# An antibody Fv against an OsmC/Ohr family protein, edit by edit

The starting design is an antibody Fv lying across two helical stretches and the N-terminal tail of its target, an OsmC/Ohr family protein from Gammaproteobacteria. All structures and binding outcomes here are computed predictions, not measurements.

Target: MQSLPHHYNVHARGSAEGEIRLGADGLPELAATAPPEFDGPAGYWSPETLLMAAVAGCFVLTFRSVARASRLDWARVECDVHGVLERHEGRNHFSRLTVNPHVVVRNAADERLARQCLDKAETACLVTNSLTADIQLEPRIEVIENA

Starting design: VH: QVQLVQSGAEVKKPGSSVKVSCKASGGTLSNHAIGWVRQAPGQGLEWVGSVLPAFEQTNYARKFQGRVTITADKSSNIAYMELTSLRFEDTAVYYCARDIGIKELYYIPIFLDVFDVWGQGTTVTVSS VL: QSALTQPPSASGSPGQSVTISCTGTYNDNDSFLPISWYQQHAGKVPKLMIFEDDKRASGVPDRFSGSKSGNTASLTVSGLQAEDEADYYCSSTGLLSDETVFGGGTKLTVL

Here is the predicted structure of the unmutated complex.
Amino acid sequence: MQSLPHHYNVHARGSAEGEIRLGADGLPELAATAPPEFDGPAGYWSPETLLMAAVAGCFVLTFRSVARASRLDWARVECDVHGVLERHEGRNHFSRLTVNPHVVVRNAADERLARQCLDKAETACLVTNSLTADIQLEPRIEVIENA
Amino acid sequence: QVQLVQSGAEVKKPGSSVKVSCKASGGTLSNHAIGWVRQAPGQGLEWVGSVLPAFEQTNYARKFQGRVTITADKSSNIAYMELTSLRFEDTAVYYCARDIGIKELYYIPIFLDVFDVWGQGTTVTVSS
Amino acid sequence: QSALTQPPSASGSPGQSVTISCTGTYNDNDSFLPISWYQQHAGKVPKLMIFEDDKRASGVPDRFSGSKSGNTASLTVSGLQAEDEADYYCSSTGLLSDETVFGGGTKLTVL
């Protein structure tokens, strides 16, 4: 584990028309456009959906680390993120993000620990910690039943 | 072989401060949490606090919050614990200890404080 | 308020088995991470014996074992020897609080 600070570099390029290209050293390029809500074409990532994806990815990876440290016996996780973009005081910004993780555990006895791991992941997620939006965690925990 | 060598014994007056050092040799501090644990005469072990030098993150026991500062200098491989507003009941042996280092914590720092290497201890006596 | 409670003493004769308990009391709806056990002989520095509830540290004899059930961890010393006479401490860290706690210690006497 490298000491802080960590440095990340990304570039974007494009022409007057068409999609833009997002890149970073050693990564596959991504095509992006404005979203359809801002008259962009469907079928592309946009800055809005990339931000939501960064939140979802950060939450899942943080949860994995917490669950490992806690020795939680879990099977799988999915995480949906819903962002609300609003205009306030002359600026467009995300006012609210709802983080909806779905965790499957193998034993009912692990439900409480799984919830605590999700609560820890919410406070430890560096991407949401970097945002001013109101963050709401709405978890769902499912138990695999024997028989 | 990692060894932790602490600074020498201290005699202090009530209301003063003490700063104890802990130097690692044969390894680095940067990938491990460094904890401080004290033991008053005839008493058990009491955690004071820990630092994770790689993230400059510290956690302190609630009873010491506001009186203790734990730091680490990654370049010199030395950790420090400073305790202020000393009281008679702060008389104890103060140990530094390095955690075992757990790879599963790579994405976020979670303090496990599993101390596998201990310093020799530093006796701090608070007397008037 | 989170605490790890140990009996103040335990005893056994050479060759017997002794079990030392460590029971967690949680504060603010927290949980303790996996438990560690330390041995301390009089006048010596502590030594890590068990970590992650049941894993022995390097160089620790296999007559030392750890287990955990619910909120209670146990250190079992089998084939008791005179050199096992020491103080034993459990320890853990709160998952939400990040606060590390030691139990009050158990003095093990070999009769």

Binder residues carry H: or L: for the heavy or light chain, and target residues have no prefix. Numbering is sequential along each chain rather than by an antibody scheme.

CDR-H2 holds the tail, with H:F55 against M1 and L4 and a main-chain hydrogen bond between H:A54 and L4. CDR-H3 follows the helix from T62 to A69. In the light chain, the acidic CDR-L2 gathers around R71, CDR-L1 reaches S70 and Q116, and CDR-L3 covers Q116, C117 and K120.

## H:S30V and L:P34V

Applied to the running best, at this point the starting design, H:S30V with L:P34V is predicted to be binding-neutral. Either residue at H:30, in CDR-H1, only grazes S3. In CDR-L1, valine rests against R71 as proline does. The L:D54 salt bridge to R71 disappears at no evident cost. Neither edit is kept.

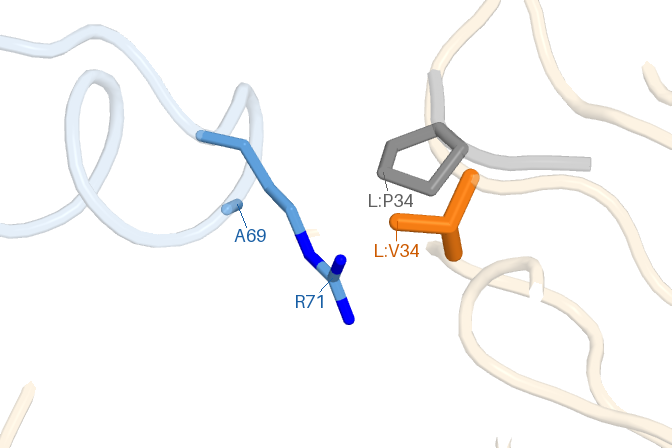
L:P34V beside A69 and R71, with the old side chain gray, the new one orange and target residues blue. These views use one predicted model apiece and draw its polar contacts as dashes; only those that persist from model to model count as bonds in the text.

## H:Y107L and H:L112V

It seems that H:Y107L and H:L112V, placed in the running best, are inconsequential for predicted binding. Within CDR-H3, the new leucine settles against C58, T62 and L126, which the tyrosine only brushes, while H:V112 gives up a marginal contact with A69. Leucine appears compatible with this largely nonpolar patch, but the pair is not carried forward.

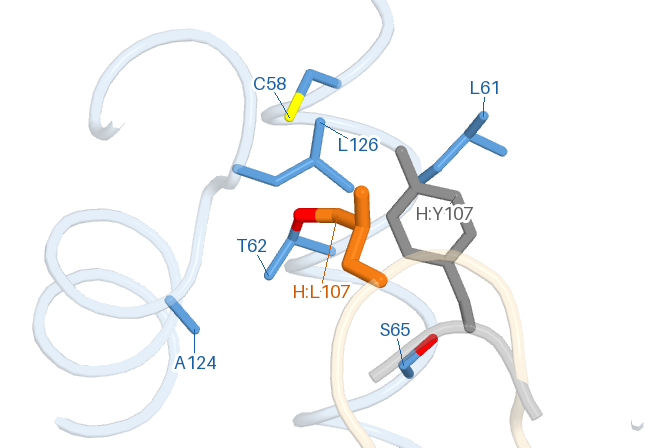
H:Y107L among C58, L61, T62, S65, A124 and L126.

## H:E104I and L:L33T

Owing to H:E104I and L:L33T, the modelled complex weakens. The CDR-H3 glutamate lies against R68, a natural partner for an acid, whereas isoleucine merely skims M1. In CDR-L1, the shorter threonine loses leucine's packing against S70. Either loss could be responsible, and both edits are dropped.

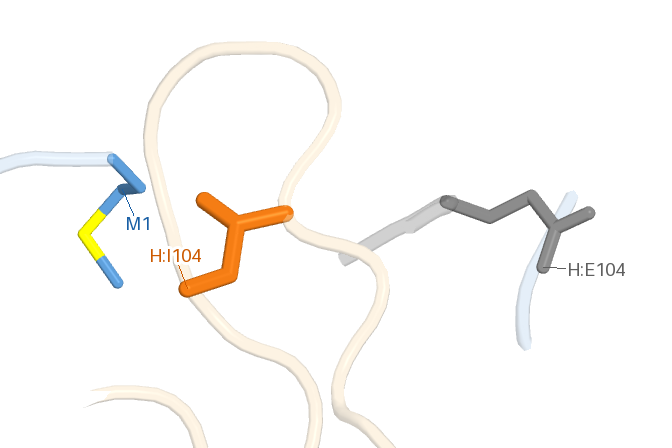
H:E104I near M1, with the old binder superposed on the new pose.

## L:L95M and L:D98V

Predicted binding after L:L95M and L:D98V is far worse than that of the running best. In the original CDR-L3, L:L95 sits against Q116, C117 and K120, and L:D98 forms a salt bridge with K120. The mutant cannot be placed reliably, so its contacts are unknown. Valine removes the charge and methionine is more flexible than leucine, either of which might unsettle the loop.

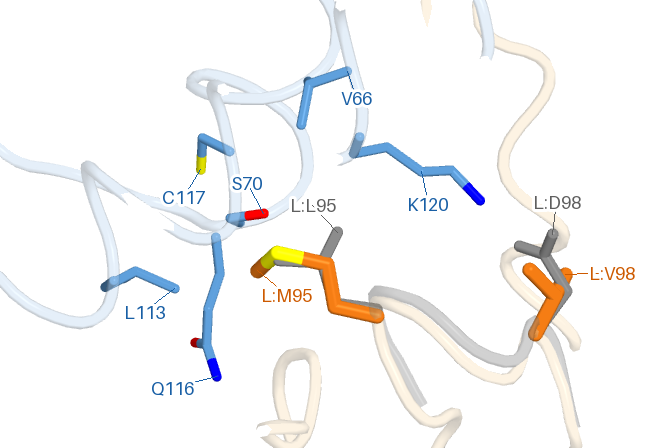
L:L95M and L:D98V overlaid on the earlier pose, near Q116, C117 and K120.

## L:P34T and L:L95G

Applied to the running best, L:P34T with L:L95G strongly disfavors predicted binding. Again there is no trustworthy pose to inspect. Glycine removes the side chain lying against Q116, C117 and K120, while threonine replaces the rigid proline beside R71. Two large setbacks now share an edit at L:95, which suggests that the leucine matters without isolating it.

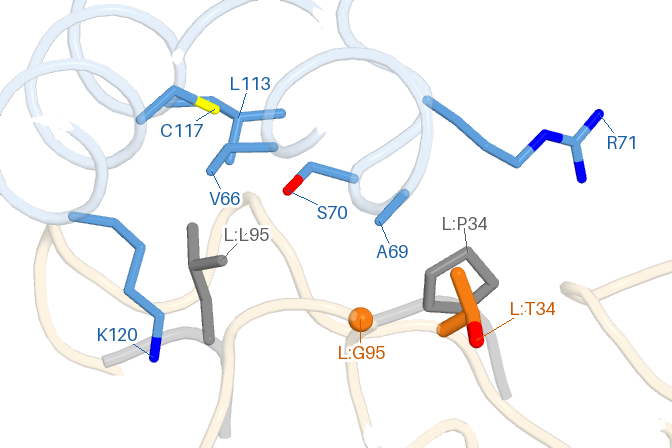
L:L95G and L:P34T overlaid on the earlier pose, near S70, R71, C117 and K120.

## L:L33A and L:D53T

It seems that L:L33A and L:D53T are unfavorable to computed binding. Alanine no longer reaches S70, and the CDR-L2 threonine trades a salt bridge with R71 for a glancing contact. L:L95 also gains S70 while losing Q116. Shortening L:33 again accompanies a decline, though the missing charge could equally explain it. The starting design remains the running best.

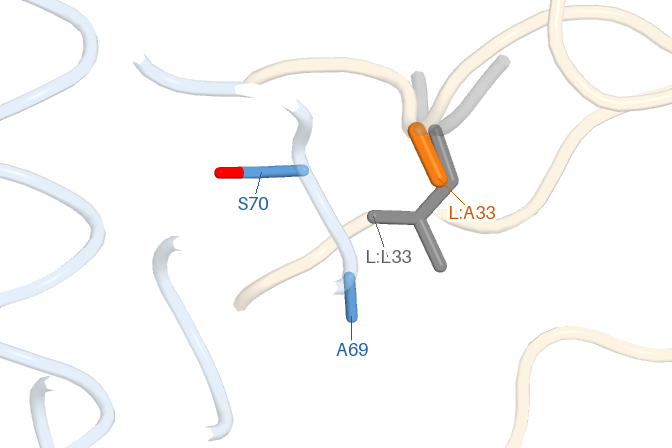
L:L33A beside A69 and S70.

## L:Y26H and L:P34V

With L:Y26H and L:P34V, the complex is predicted to hold together as before. Either ring at L:26, in CDR-L1, only brushes R112, and valine preserves the packing against R71. The L:D54 salt bridge is lost once more, so it looks dispensable in this setting. The edits are set aside.

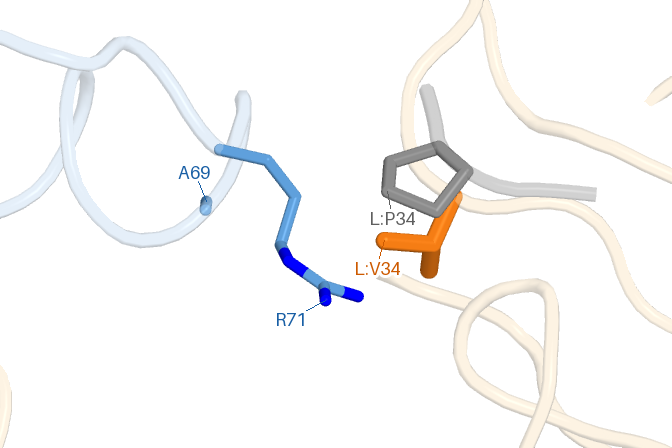
L:P34V next to A69 and R71.

## H:I108G and L:L96I

Expected binding after H:I108G and L:L96I is on par with that of the running best. Glycine gives up the CDR-H3 contact with T62, and the side chain at L:96 shifts from K120 to Q116. Neither original contact appears essential, and neither edit is retained.

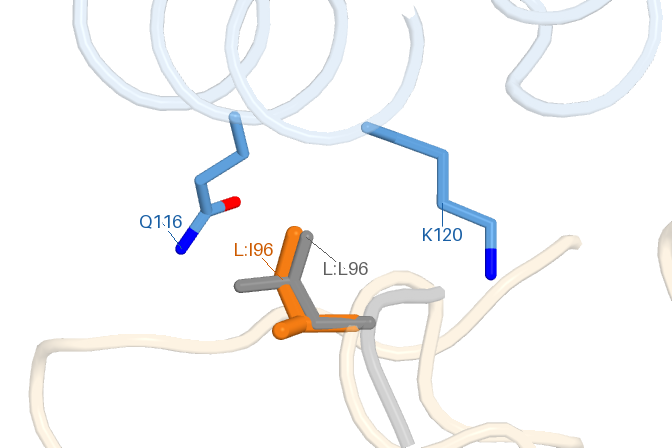
L:L96I with Q116 and K120.

## H:Y106T and H:I108V

Applied to the running best, H:Y106T with H:I108V favors predicted binding. H:Y106 has no lasting target contact, and its replacement just grazes S65. Valine keeps isoleucine's contact with T62. Between them, H:Y107 gains a backbone hydrogen bond to S65 and now nestles against C58, L61, T62 and L126. Smaller, beta-branched neighbors may help it seat on the helix. Both edits enter the running best.

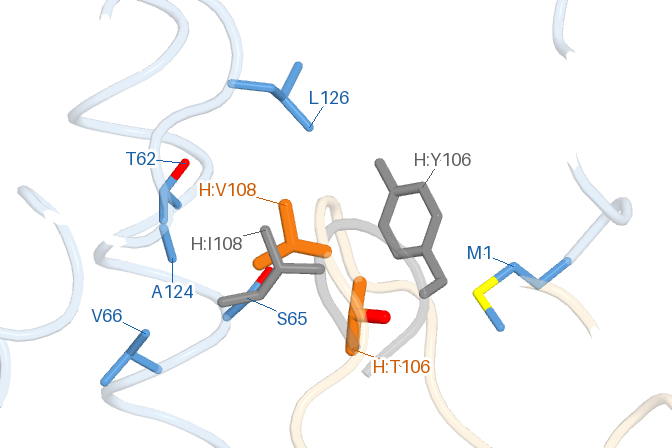
H:I108V and H:Y106T near M1, T62, S65 and V66.

## L:D30S and L:L95D

It seems that L:D30S and L:L95D, placed in the new running best, are unfavorable to modelled binding. L:D30 makes backbone hydrogen bonds to R112 and Q116, but serine only skims A109, and its CDR-L1 neighbors L:N29 and L:S31 lose hydrogen bonds too. Aspartate at L:95 makes only faint contacts, so a charge seems a poor substitute for leucine's nonpolar bulk, even near K120. New contacts with R68 and A69 do not compensate.

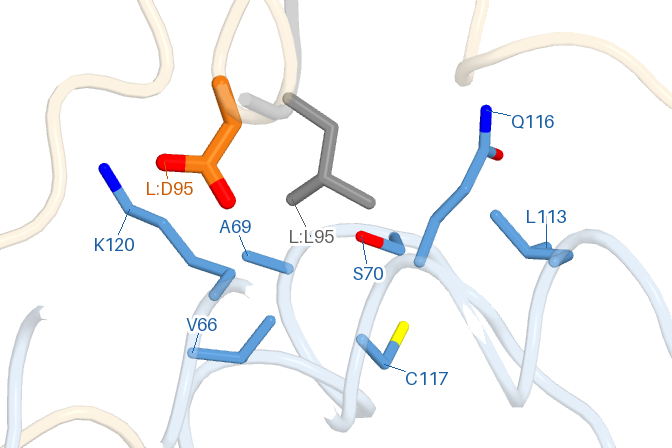
L:L95D among V66, A69, S70, Q116, C117 and K120.

## L:D54E and L:L95S

Owing to L:D54E and L:L95S, the predicted complex weakens sharply. Glutamate keeps the charge but loses the salt bridge with R71. Serine only brushes S70, Q116 and K120, and L:S31 loses its hydrogen bond to R112, although L:D28 gains one through the backbone. Since earlier mutants tolerate losing the L:D54 bridge, removal of the leucine is the likelier cause.

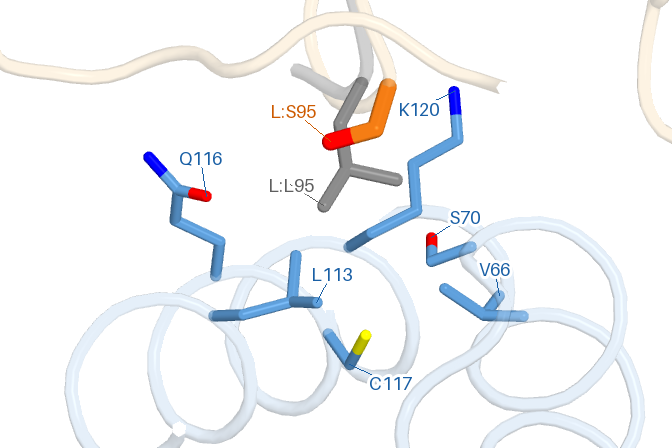
L:L95S among V66, S70, L113, Q116, C117 and K120.

## L:S31G and L:L33F

Computed binding after L:S31G and L:L33F is level with that of the running best. Glycine forfeits serine's hydrogen bonds to R112 and Q116, and neighboring backbone bonds and the L:D53 salt bridge also go. Phenylalanine covers A69 as well as S70, which may offset those losses. The running best is unchanged.

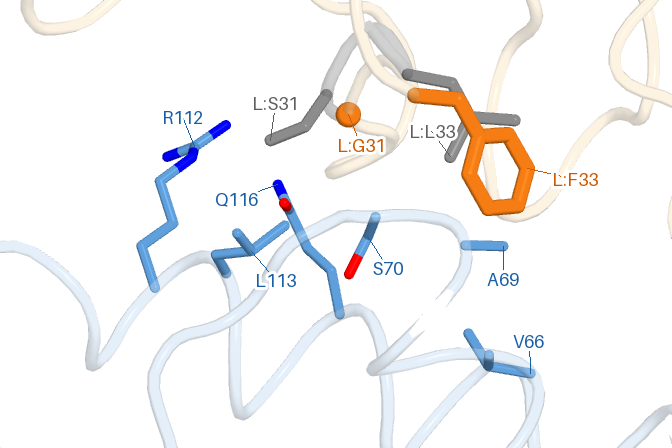
L:L33F and L:S31G near A69, S70, R112 and Q116.

## H:Y107V and L:S31T

Applied to the running best, H:Y107V with L:S31T is predicted to disfavor binding. Valine retains only L61, losing C58, T62, L126 and the backbone bond to S65, probably because it is too short to span the patch. Threonine leans on Q116 but lacks serine's hydrogen bonds to it and R112. Both edits may contribute, and neither is kept.

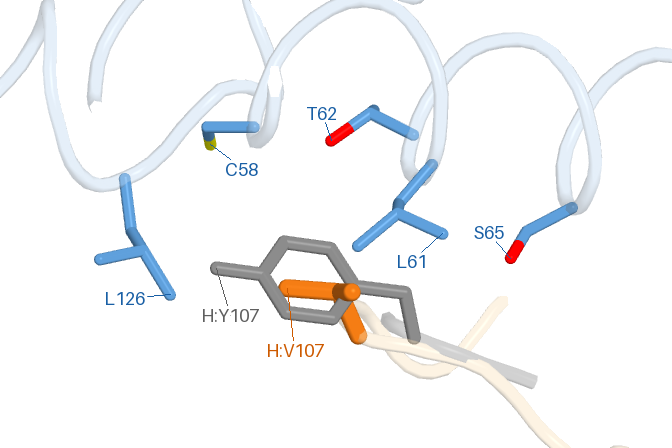
H:Y107V with C58, L61, T62, S65 and L126.

## L:D30E and L:S31E

It seems that L:D30E and L:S31E, placed in the running best, are favorable to predicted binding. Where serine offers hydrogen bonds, L:E31 lies along R112, L113 and Q116, with a salt bridge to R112 and a backbone bond to Q116. L:N29 also closes against R112. The reach and charge of L:E31 plausibly outweigh the backbone bonds lost from L:30 to R112 and Q116 and from L:L95 to K120. Both edits are carried forward.

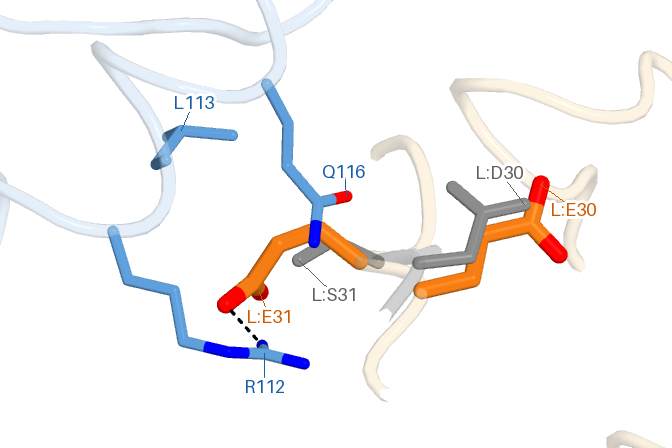
L:S31E and L:D30E beside R112, L113 and Q116.

## H:F55Y and L:L33Y

With H:F55Y and L:L33Y, the modelled complex stays about as strong as before. Tyrosine at H:55 covers M1 and L4 just as phenylalanine does, and L:Y33 adds A69 to the S70 contact. H:I102 picks up M1, while L:N29 loses its packing against R112. Both rings appear to fit, but neither is adopted.

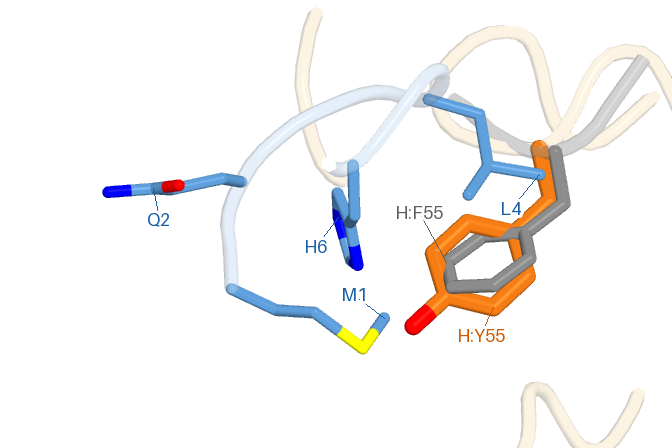
H:F55Y near M1, Q2, L4 and H6.

## The final design and what the target wants

The overall best carries H:Y106T, H:I108V, L:D30E and L:S31E. Its predicted binding is far better than that of the starting design, with moderate confidence in the modelled interface.

Final design: VH: QVQLVQSGAEVKKPGSSVKVSCKASGGTLSNHAIGWVRQAPGQGLEWVGSVLPAFEQTNYARKFQGRVTITADKSSNIAYMELTSLRFEDTAVYYCARDIGIKELTYVPIFLDVFDVWGQGTTVTVSS VL: QSALTQPPSASGSPGQSVTISCTGTYNDNEEFLPISWYQQHAGKVPKLMIFEDDKRASGVPDRFSGSKSGNTASLTVSGLQAEDEADYYCSSTGLLSDETVFGGGTKLTVL

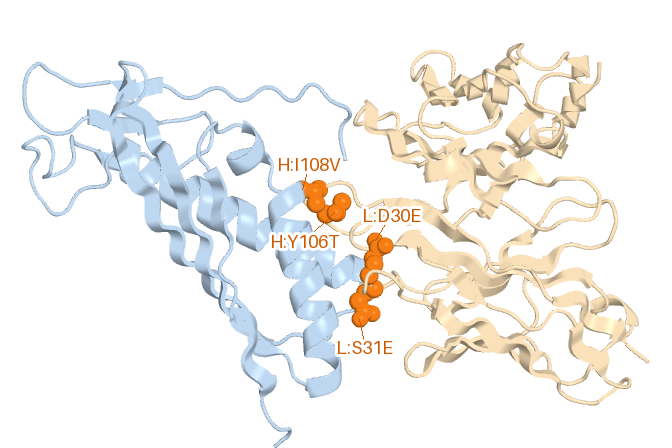
The whole final complex, with the target pale blue, the binder pale orange and side chains that differ from the start as orange spheres.

In the light chain, the predictions favor leucine at L:95 against Q116, C117 and K120, with an acid at L:98 beside the lysine. They also favor a long acidic side chain at L:31 reaching R112, and leucine or an aromatic ring at L:33 over S70. R71 keeps acidic partners in CDR-L2, though individual salt bridges there look expendable.

In the heavy chain, they favor a large side chain at H:107 spanning C58, T62 and L126, flanked by compact threonine and valine. Either aromatic tried at H:55 serves against M1 and L4.

The predictions argue against replacing L:L95, whether with methionine, glycine, aspartate or serine, and against putting small side chains at L:33 or H:107. Because every mutant carries two edits, these preferences for single positions remain inferences.